# Antibody Fv design against ribonuclease VapC

The target was ribonuclease VapC from Hyphomicrobiales.

Target sequence: MIVLDTNVVSELQGRLHSDRILLWLDGFAVETIFLTTITVGEIRFGLELLADGKRKAALIVQLEAIEAEFSGRVLGFSSSAAHQYGIVSARRHKVGRRMETKNAMIAAICLTHGATLATRNTKDFEGLDLKLINPFEDG

Starting Fv, with each chain numbered sequentially: VH: EVQLVESGGGLVQPGGSLRLSCAASGFTISNYFMHWVRQAPGKGLEWVASINAKSGSTYYADSVKGRFTISADTSKNTAYLQMNSLRAEDTAVYYCARNGRFGRYLYWGQGTLVTVSS VL: DIQMTQSPSSLSASVGDRVTITCRASQSVGNYLAWYQQKPGKAPKLLIYSASILQSGVPSRFSGSRSGTDFTLTISSLQPEDFATYYCQQSYSAALTFGQGTKVEIK

This is the structural model for those sequences.
């Protein structure tokens, strides 16, 4: 089970993206790749900040096409994930390494499912007993 | 095996109506965008309409807005194109298509011929 | 709508020739560009997607490239089965658009 972080998913859309992530995903069985509702929400939030027009409309359609590909494989923030969020956030707070709320929620979802997180920013998630992959590293 | 089978084409008089069907198998249409693309005899490809079968969002070419309606019946795994106020220039082979990988291309059906002639 | 201007409209070539077909988008479409081959009476067949990614089962003599809004389909050594009409298609926007087509004929 591999969960895609926001910066990985955003590489599947827009006019300035390379096809790096599209090709990287070819190395995995489709049923093993997941999104979170946190990531969907973040991308939609960024799109809604854009001025109304053709660019915004196109990016929304592209997000919908991505979501369709992951139908049935978008993980929510469950009660179990909420407990993991509290544990992870408190652990980081106690050592003076406060974690951004969205990152803590994504980490909590991954920990609940025993999933590997694919992200550009692996350093943001270090020290959490979380399996990490950076698909942007030369590999 | 992924298959798209169009039906409902035929001869119709100008001003008439037809409903095209696209029966899908090997996948669930509620997980995809579905499209209609047409090709007039000896001419190029022209996009007609699209639907996100999950959300119900629809999109139309300017040439068909107000005359054509795309729809989906997820219980029958079938997409439809209702064509009203047909004109001679609507004469074409109509292809059903599904989004390919992440919306980067189209996966095509066989096509069905619509002839609008008096 | 995003216009796709495809050229040439037709060309004549011999088996073994290098063939180049171009497509220009009226605005940036990123890599949301596919190339199709169509033979008479058949549905279009995907050759290349994301501007340069070769579809599974398509011969390696086909290649695609992008420079800004200009896209190129190249057939390195034309074969008898390659005589067909070729289309580019953008899928960046909800309003999908195609090039006008390029008919490749036997010289």
């Amino acid at each position: 089970m591999i969960v895609l972080d926001t910066n990985v998913v955003s590489e599947l859309q827009g006019r300035l993206h390379s096809d790096r992530i599209l090709l990287w995903l070819d190395g995995f069985a489709v049923e093993t790749i997941f999104l979170t509702t946190i990531t969907v929400g973040e991308i939609r939030f960024g799109l809604e900040l854009l001025a109304d027009g053709k660019r915004k409309a196109a990016l929304i359609v592209q997000l919908e096409a991505i979501e369709a590909e992951f139908s049935g494989r978008v993980l929510g923030f469950s009660s179990s994930a909420a407990h993991q969020y509290g544990i992870v956030s408190a652990r980081r707070h106690k050592v003076g390494r406060r974690m951004e709320t969205k990152n803590a929620m994504i980490a909590a979802i991954c920990l609940t499912h025993g999933a590997t997180l694919a992200t550009r920013n692996t350093k943001d998630f270090e020290g959490l007993d979380l399996k990490l992959i950076n698909p942007f590293e030369d590999g | 095996e992924v298959q798209l089978v169009e039906s409902g084409g035929g001869l119709v008089q100008p001003g008439g109506s037809l409903r095209l069907s696209c029966a899908a198998s090997g996948f669930t249409i509620s997980n995809y965008f579905m499209h209609w693309v047409r090709q007039a005899p000896g001419k190029g490809l022209e996009w007609v309409a699209s639907i996100n079968a999950k959300s119900g969002s629809t999109y139309y070419a300017d040439s068909v807005k107000g005359r054509f309606t795309i729809s989906a019946d997820t219980s029958k795994n079938t997409a439809y194109l209702q064509m009203n106020s047909l004109r001679a220039e609507d004469t074409a082979v109509y292809y059903c298509a599904r989004n390919g990988r992440f919306g980067r291309y189209l996966y095509w059906g066989q096509g069905t011929l619509v002839t609008v002639s008096s | 709508d995003i216009q796709m201007t495809q050229s040439p409209s037709s060309l004549s070539a011999s088996v073994g020739d290098r063939v180049t077909i171009t497509c220009r988008a009226s605005q940036s479409v990123g890599n949301y560009l596919a190339w199709y081959q169509q033979k008479p009476g058949k549905a279009p067949k995907l050759l290349i997607y994301s501007a340069s990614i070769l579809q599974s089962g398509v011969p390696s003599r086909f290649s695609g490239s992008r420079s800004g809004t200009d896209f190129t389909l190249t057939i390195s050594s034309l074969q008898p089965e390659d005589f067909a009409t070729y289309y580019c298609q953008q899928s960046y926007s909800a309003a999908l658009t195609f090039g006008q087509g390029t008919k490749v004929e036997i010289k």

All structures and binding outcomes described here come from computation, not from experiment.

## 1. Heavy-chain 59 and light-chain 93

The first variant combined heavy-chain Y to F at position 59, in CDR-H2, with light-chain S to L at position 93, in CDR-L3. Predicted affinity was lower than for the starting design, which remained the template, the best design so far. Both swaps removed a hydroxyl, but neither Fv could be placed reliably on the target, so contacts offered no explanation.

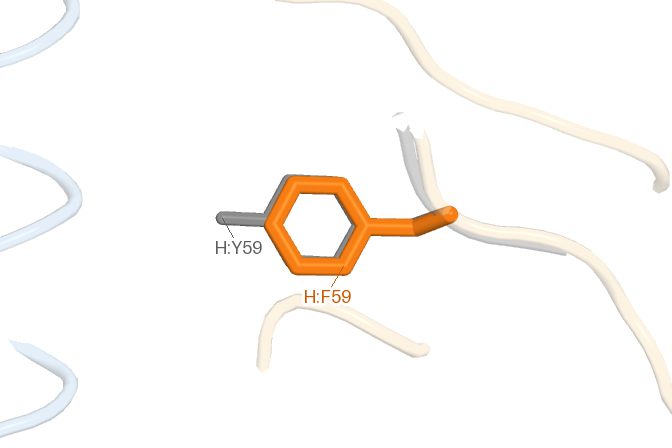
Heavy-chain Y to F at position 59, with the old side chain in gray and the new in orange; target residues, blue in these close-ups, are too distant to appear. Dashes in these pictures mark polar contacts in a single prediction; the description keeps to bonds found in a majority of the models.

## 2. Heavy-chain 102

Swapping heavy-chain F to N at position 102 brought a predicted loss. A small amide replaced an aromatic ring in CDR-H3. The loop may have needed that hydrophobic surface, but the binding mode was uncertain both before and after.

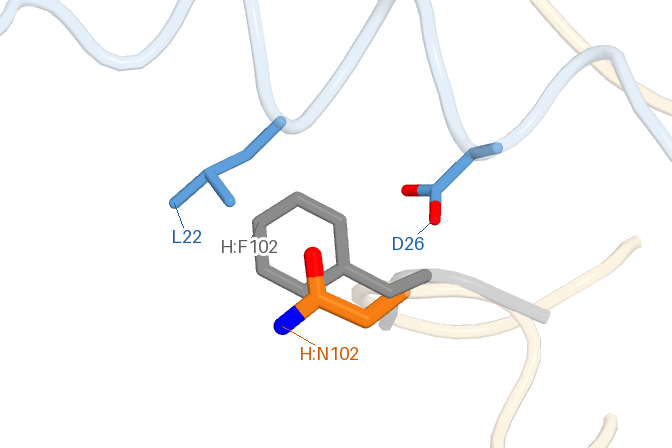
Heavy-chain F to N at position 102, with the old binder overlaid on the new pose near target L22 and D26.

## 3. Heavy-chain 31

With heavy-chain N to I at position 31, computed binding went down. This CDR-H1 side chain became branched and nonpolar, unable to form hydrogen bonds. The model still found no dependable pose, leaving the cause open.

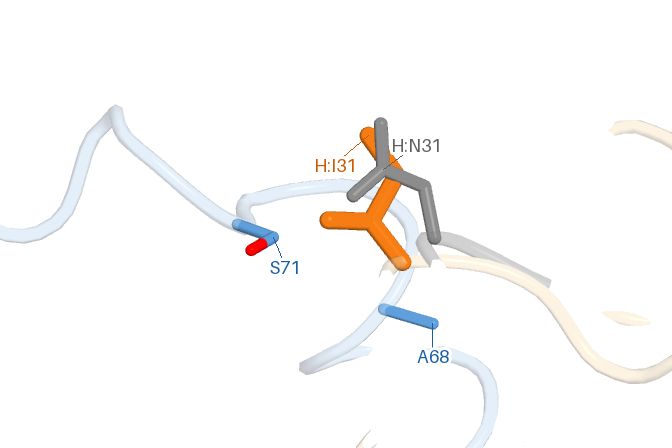
Heavy-chain N to I at position 31, beside target A68 and S71.

## 4. Light-chain 50 and 92

Two light-chain swaps came together, S to R at position 50 and Y to V at position 92, and predicted affinity decreased. The first added a positive charge to CDR-L2, and the second took a ring from CDR-L3. With the docking unresolved, neither could be singled out.

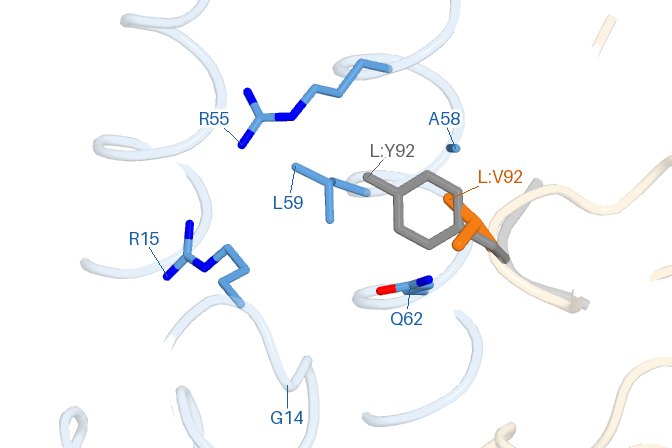
Light-chain Y to V at position 92, near target R55, A58, L59 and Q62.

## 5. Heavy-chain 102 and light-chain 31

This variant paired heavy-chain F to L at position 102 with light-chain N to D at position 31. The predicted effect was negative. Leucine kept CDR-H3 hydrophobic at this spot, while aspartate added a negative charge to CDR-L1. There were again no trustworthy contacts to interpret, and the starting design stayed as the template.

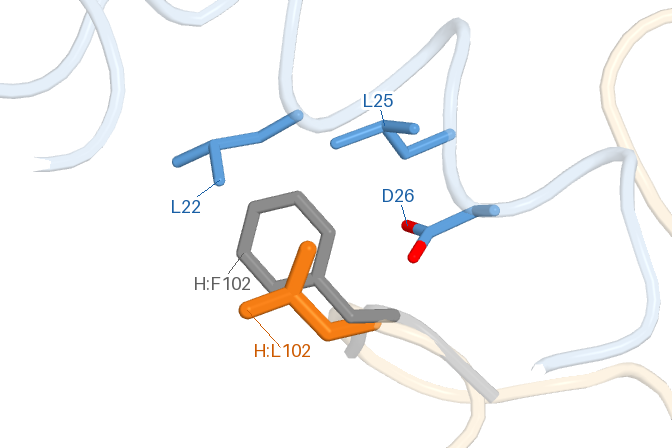
Heavy-chain F to L at position 102, with the old binder overlaid on the new pose near target L22, L25 and D26.

## 6. Heavy-chain 57

Heavy-chain S to R at position 57 produced a large predicted gain. The Fv now had a well-defined pose, in which the new CDR-H2 arginine formed a salt bridge with target E64, on a helix that also carries the acidic E67 and E69. Arginine offered both reach and positive charge where serine had neither, which plausibly anchored the loop. This variant became the template.

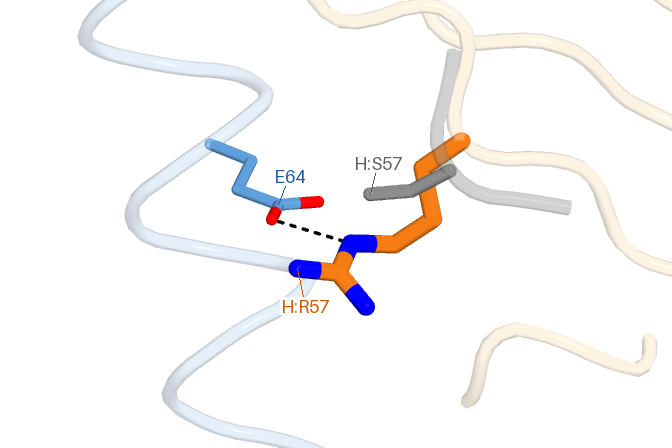
Heavy-chain S to R at position 57, with target E64.

## 7. Heavy-chain 31

After heavy-chain N to V at position 31, predicted affinity decreased sharply. In the template, the backbone of this residue had hydrogen-bonded to the backbone of target E69. Valine only rested against target S71. Three other heavy-chain contacts also disappeared: Y32 against target E69, F33 against target A65, and a hydrogen bond from Y59 to target E64.

Valine and the earlier isoleucine both branch close to the main chain. Such side chains may have disfavored the loop shape needed for the backbone bond. The template kept its asparagine.

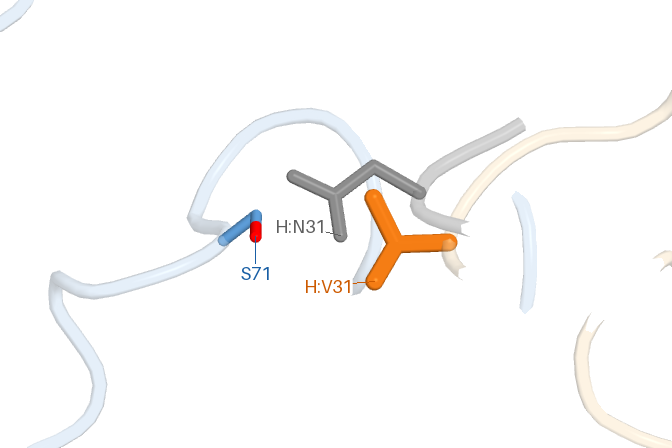
Heavy-chain N to V at position 31, with the old binder overlaid on the new pose beside target S71.

## 8. Heavy-chain 57

The swap of heavy-chain R to T at position 57 left predicted affinity far lower. The template's arginine had paired with target E64, whereas the threonine variant could not be positioned reliably. Threonine is short and neutral like the original serine, which supported the inference that this site needed a long, positive side chain. The arginine stayed.

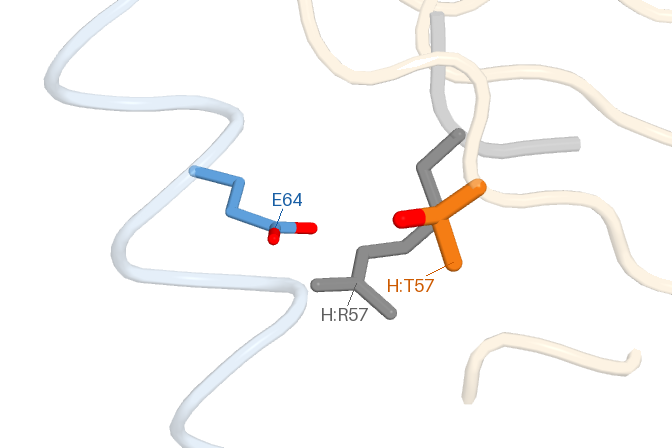
Heavy-chain R to T at position 57, with target E64.

## 9. Light-chain 92

Computed binding went down with light-chain Y to F at position 92. Tyrosine had lain against target A58 and used its backbone to hydrogen-bond to target Q62. Phenylalanine touched both residues, but the hydrogen bond was gone. Because that bond had not involved the hydroxyl, the effect was probably indirect, perhaps a small shift of CDR-L3. Tyrosine was retained.

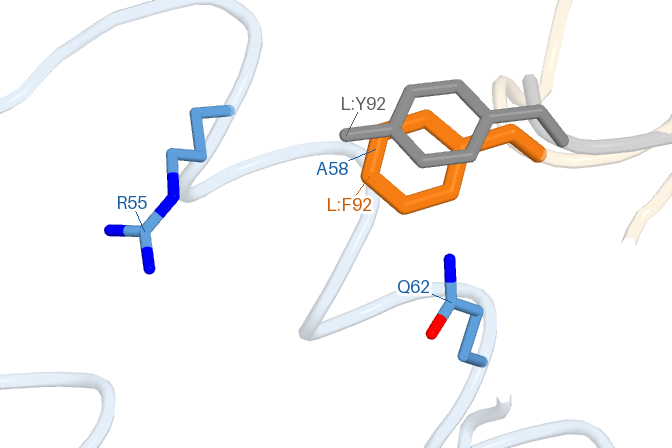
Light-chain Y to F at position 92, near target R55, A58 and Q62.

## 10. Heavy-chain 52 and 101

This variant carried two heavy-chain swaps, N to T at position 52 and R to Y at position 101, and showed a large predicted loss. In the template, CDR-H2 residue N52 had only grazed target E64. CDR-H3 residue R101 had done much more, forming a salt bridge with target D26, leaning on target L22 and hydrogen-bonding to the L22 backbone.

The variant had no settled pose. Losing the arginine's charge was a plausible cause, but the two swaps could not be separated, and neither was kept.

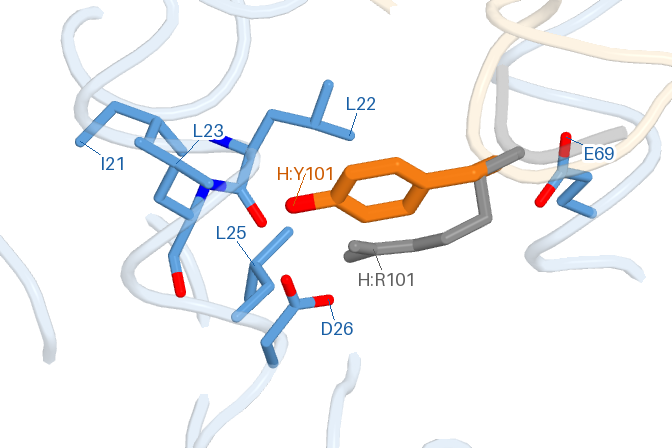
Heavy-chain R to Y at position 101, with the variant overlaid on the earlier pose near target L22, L25, D26 and E69.

## 11. Light-chain 49

The predicted effect of light-chain Y to V at position 49 was negative. This framework tyrosine, just before CDR-L2, had sat against target L22, while valine made no lasting contact. Heavy-chain R101 moved its packing and hydrogen bond from target L22 to L25, and heavy-chain F102 lost touch with target I66. Valine was probably too short to reach the target or support the neighboring CDR-H3. The template was unchanged.

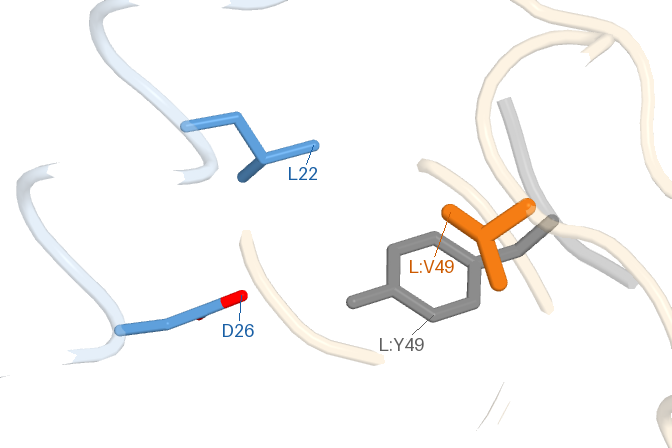
Light-chain Y to V at position 49, near target L22 and D26.

## 12. Heavy-chain 52

Predicted affinity was much lower with heavy-chain N to Y at position 52. Asparagine had made only marginal contact with target E64, yet the tyrosine variant lost its defined pose. So faint a contact did not explain the result. The asparagine, which was kept, may instead have helped shape CDR-H2 and position heavy-chain R57.

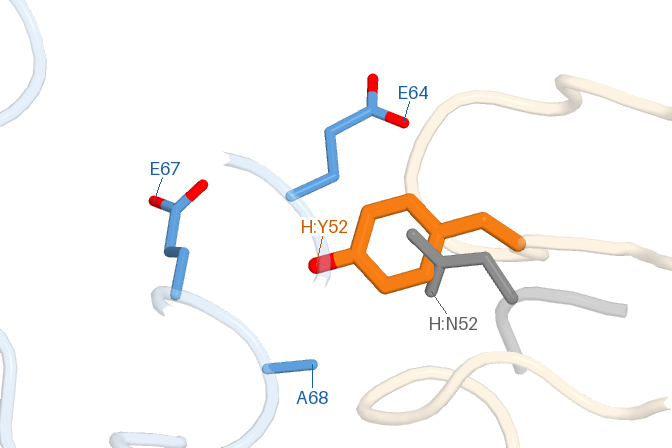
Heavy-chain N to Y at position 52, near target E64, E67 and A68.

## 13. Heavy-chain 55 and light-chain 31

Heavy-chain S to F at position 55 was combined with light-chain N to H at position 31, and predicted affinity increased. The serine had made no consistent contact, whereas phenylalanine lay across target E64, E67 and A68. Alanine and the carbon stems of glutamates can give a ring a nonpolar surface even on an acidic helix. In CDR-L1, histidine traded the asparagine's hydrogen bond to target D19 for contact with target L16.

Elsewhere, light-chain S52 picked up a hydrogen bond to target D19, heavy-chain N31 bonded to target S71, and heavy-chain K54 met target A68. Heavy-chain F33 and Y59 lost their contacts with target E64, and heavy-chain R101 stopped leaning on target L22. The added ring packing may have outweighed these losses, though neither swap was tested alone. Both entered the template.

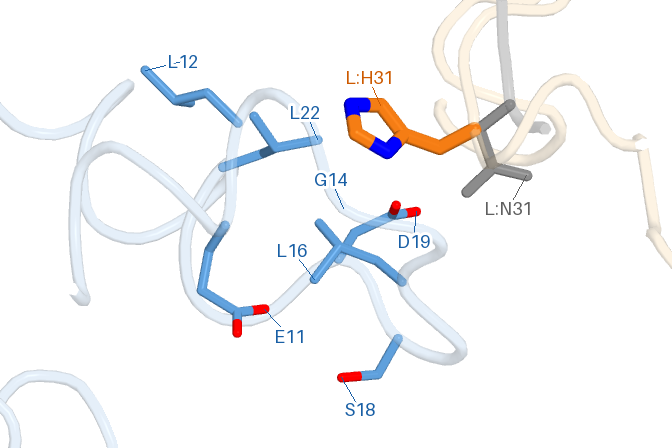
Light-chain N to H at position 31, near target L12, L16, D19 and L22.

## 14. Heavy-chain 59

Swapping heavy-chain Y to A at position 59 gave a predicted gain. Tyrosine had contacted target V61, and alanine made no stable contact with the target. Heavy-chain R57 now lay against V61 instead, while light-chain I53 and A94 lost contacts with target D19 and V61, respectively.

Removing the ring may have given the arginine room to settle along the helix, something the phenylalanine of the first variant would not have offered. The alanine was carried into the template.

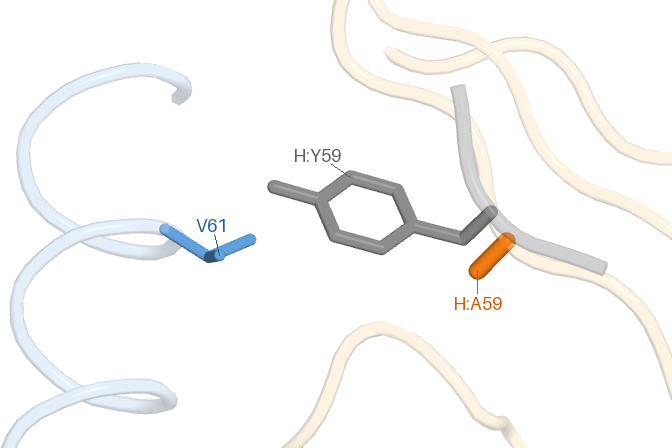
Heavy-chain Y to A at position 59, with target V61.

## 15. Light-chain 49

With light-chain Y to R at position 49, predicted affinity was essentially unchanged. The tyrosine had by now formed a hydrogen bond to target D26, and arginine replaced it with a salt bridge. Heavy-chain R104 lost its own salt bridge to D26 and bonded to the backbone of target L12. Heavy-chain R101 left target F28 and V30 for L25 and a salt bridge with D26.

The arginines seemed to trade places around one aspartate with no net benefit. Both tyrosine and arginine had the reach that valine lacked, and the template kept tyrosine.

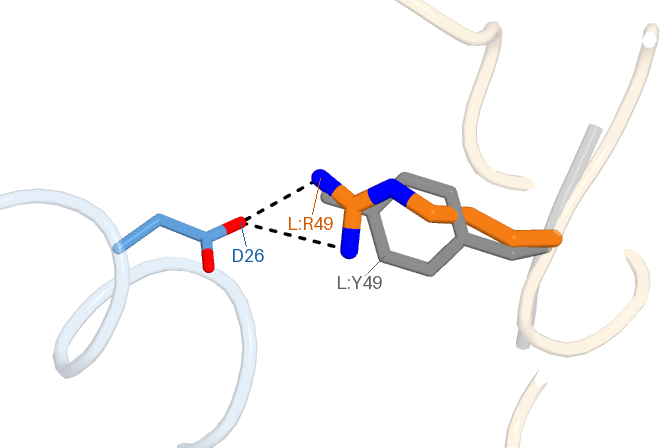
Light-chain Y to R at position 49, with target D26.

## 16. Heavy-chain 101

Computed binding went down steeply with heavy-chain R to I at position 101. In this template, arginine had hydrogen-bonded to the backbone of target F28 and lain against target V30. With isoleucine, the pose became uncertain.

The arginine's partners had varied between models, so its value probably came from a long, flexible side chain ending in charged hydrogen-bond donors. Neither isoleucine nor the earlier tyrosine offered that combination, and the swap was dropped.

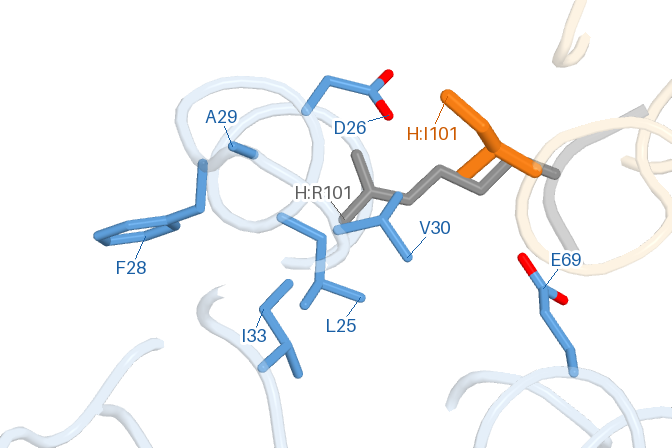
Heavy-chain R to I at position 101, near target D26, F28, V30 and E69.

## 17. Light-chain 53

Light-chain I to Y at position 53 had a roughly neutral predicted effect. The CDR-L2 isoleucine had touched target L22 and L23, while tyrosine touched only L23. Hydrogen bonds from light-chain Y49 to target D26 and from light-chain S52 to target D19 also vanished. The contacts did not show what offset these losses, and isoleucine remained in the template.

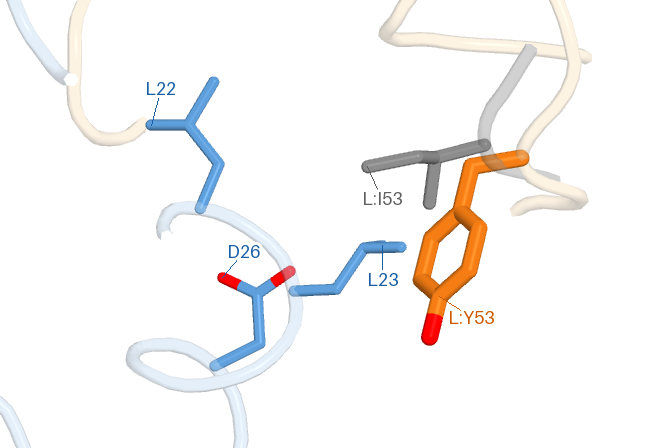
Light-chain I to Y at position 53, near target L22, L23 and D26.

## The resulting design and what the target favors

The best design overall was variant 14. It carried heavy-chain S to F at position 55, S to R at position 57 and Y to A at position 59, plus light-chain N to H at position 31. Its predicted affinity was far higher than that of the starting design, and its interface was modelled with confidence.

Final sequence: VH: EVQLVESGGGLVQPGGSLRLSCAASGFTISNYFMHWVRQAPGKGLEWVASINAKFGRTAYADSVKGRFTISADTSKNTAYLQMNSLRAEDTAVYYCARNGRFGRYLYWGQGTLVTVSS VL: DIQMTQSPSSLSASVGDRVTITCRASQSVGHYLAWYQQKPGKAPKLLIYSASILQSGVPSRFSGSRSGTDFTLTISSLQPEDFATYYCQQSYSAALTFGQGTKVEIK

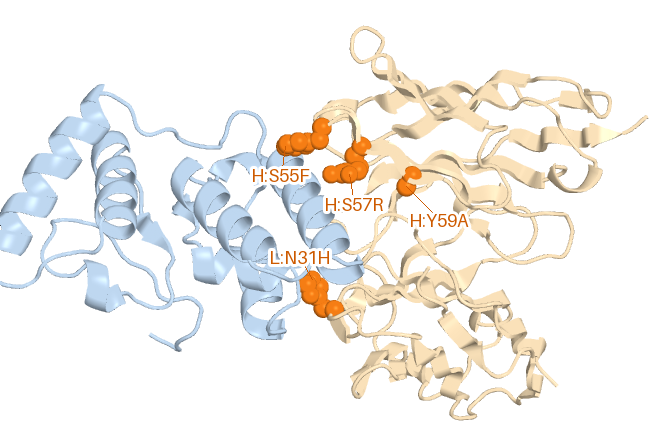
The final complex, with the target in pale blue, the binder in pale orange and the side chains that differ from the start as orange spheres.

Along the target helix from A58 to F70, the predictions favored a long, positive side chain at heavy-chain 57, pairing with target E64 and lying against V61. This was the only single swap to give a large predicted gain. They also favored a small residue at heavy-chain 59 and asparagine at heavy-chain 52. At either end of the helix, heavy-chain N31 hydrogen-bonded to target E69 and S71, and light-chain Y92 to target Q62. Rings at heavy-chain 55 and light-chain 31 were favored as a pair, the first covering target E64, E67 and A68, the second ending up against target L12, H17 and L22.

On the neighboring surface, the models favored arginine at heavy-chain 101, reaching target F28 and V30, and a long side chain with a polar tip at light-chain 49, facing target D26. Heavy-chain R104 also paired with D26, and a further arginine nearby brought no predicted gain. Heavy-chain F102 covered the hydrophobic target residues L12, L25 and F70, although its replacements were tested only before a pose emerged. Light-chain 53 tolerated either isoleucine or tyrosine.

The predictions argued against short, neutral residues at heavy-chain 57, branched nonpolar ones at heavy-chain 31 and 101, and a bulky ring at heavy-chain 52. They also disfavored shortening light-chain Y49, removing the hydroxyl of light-chain Y92, and putting a small polar residue in place of heavy-chain F102.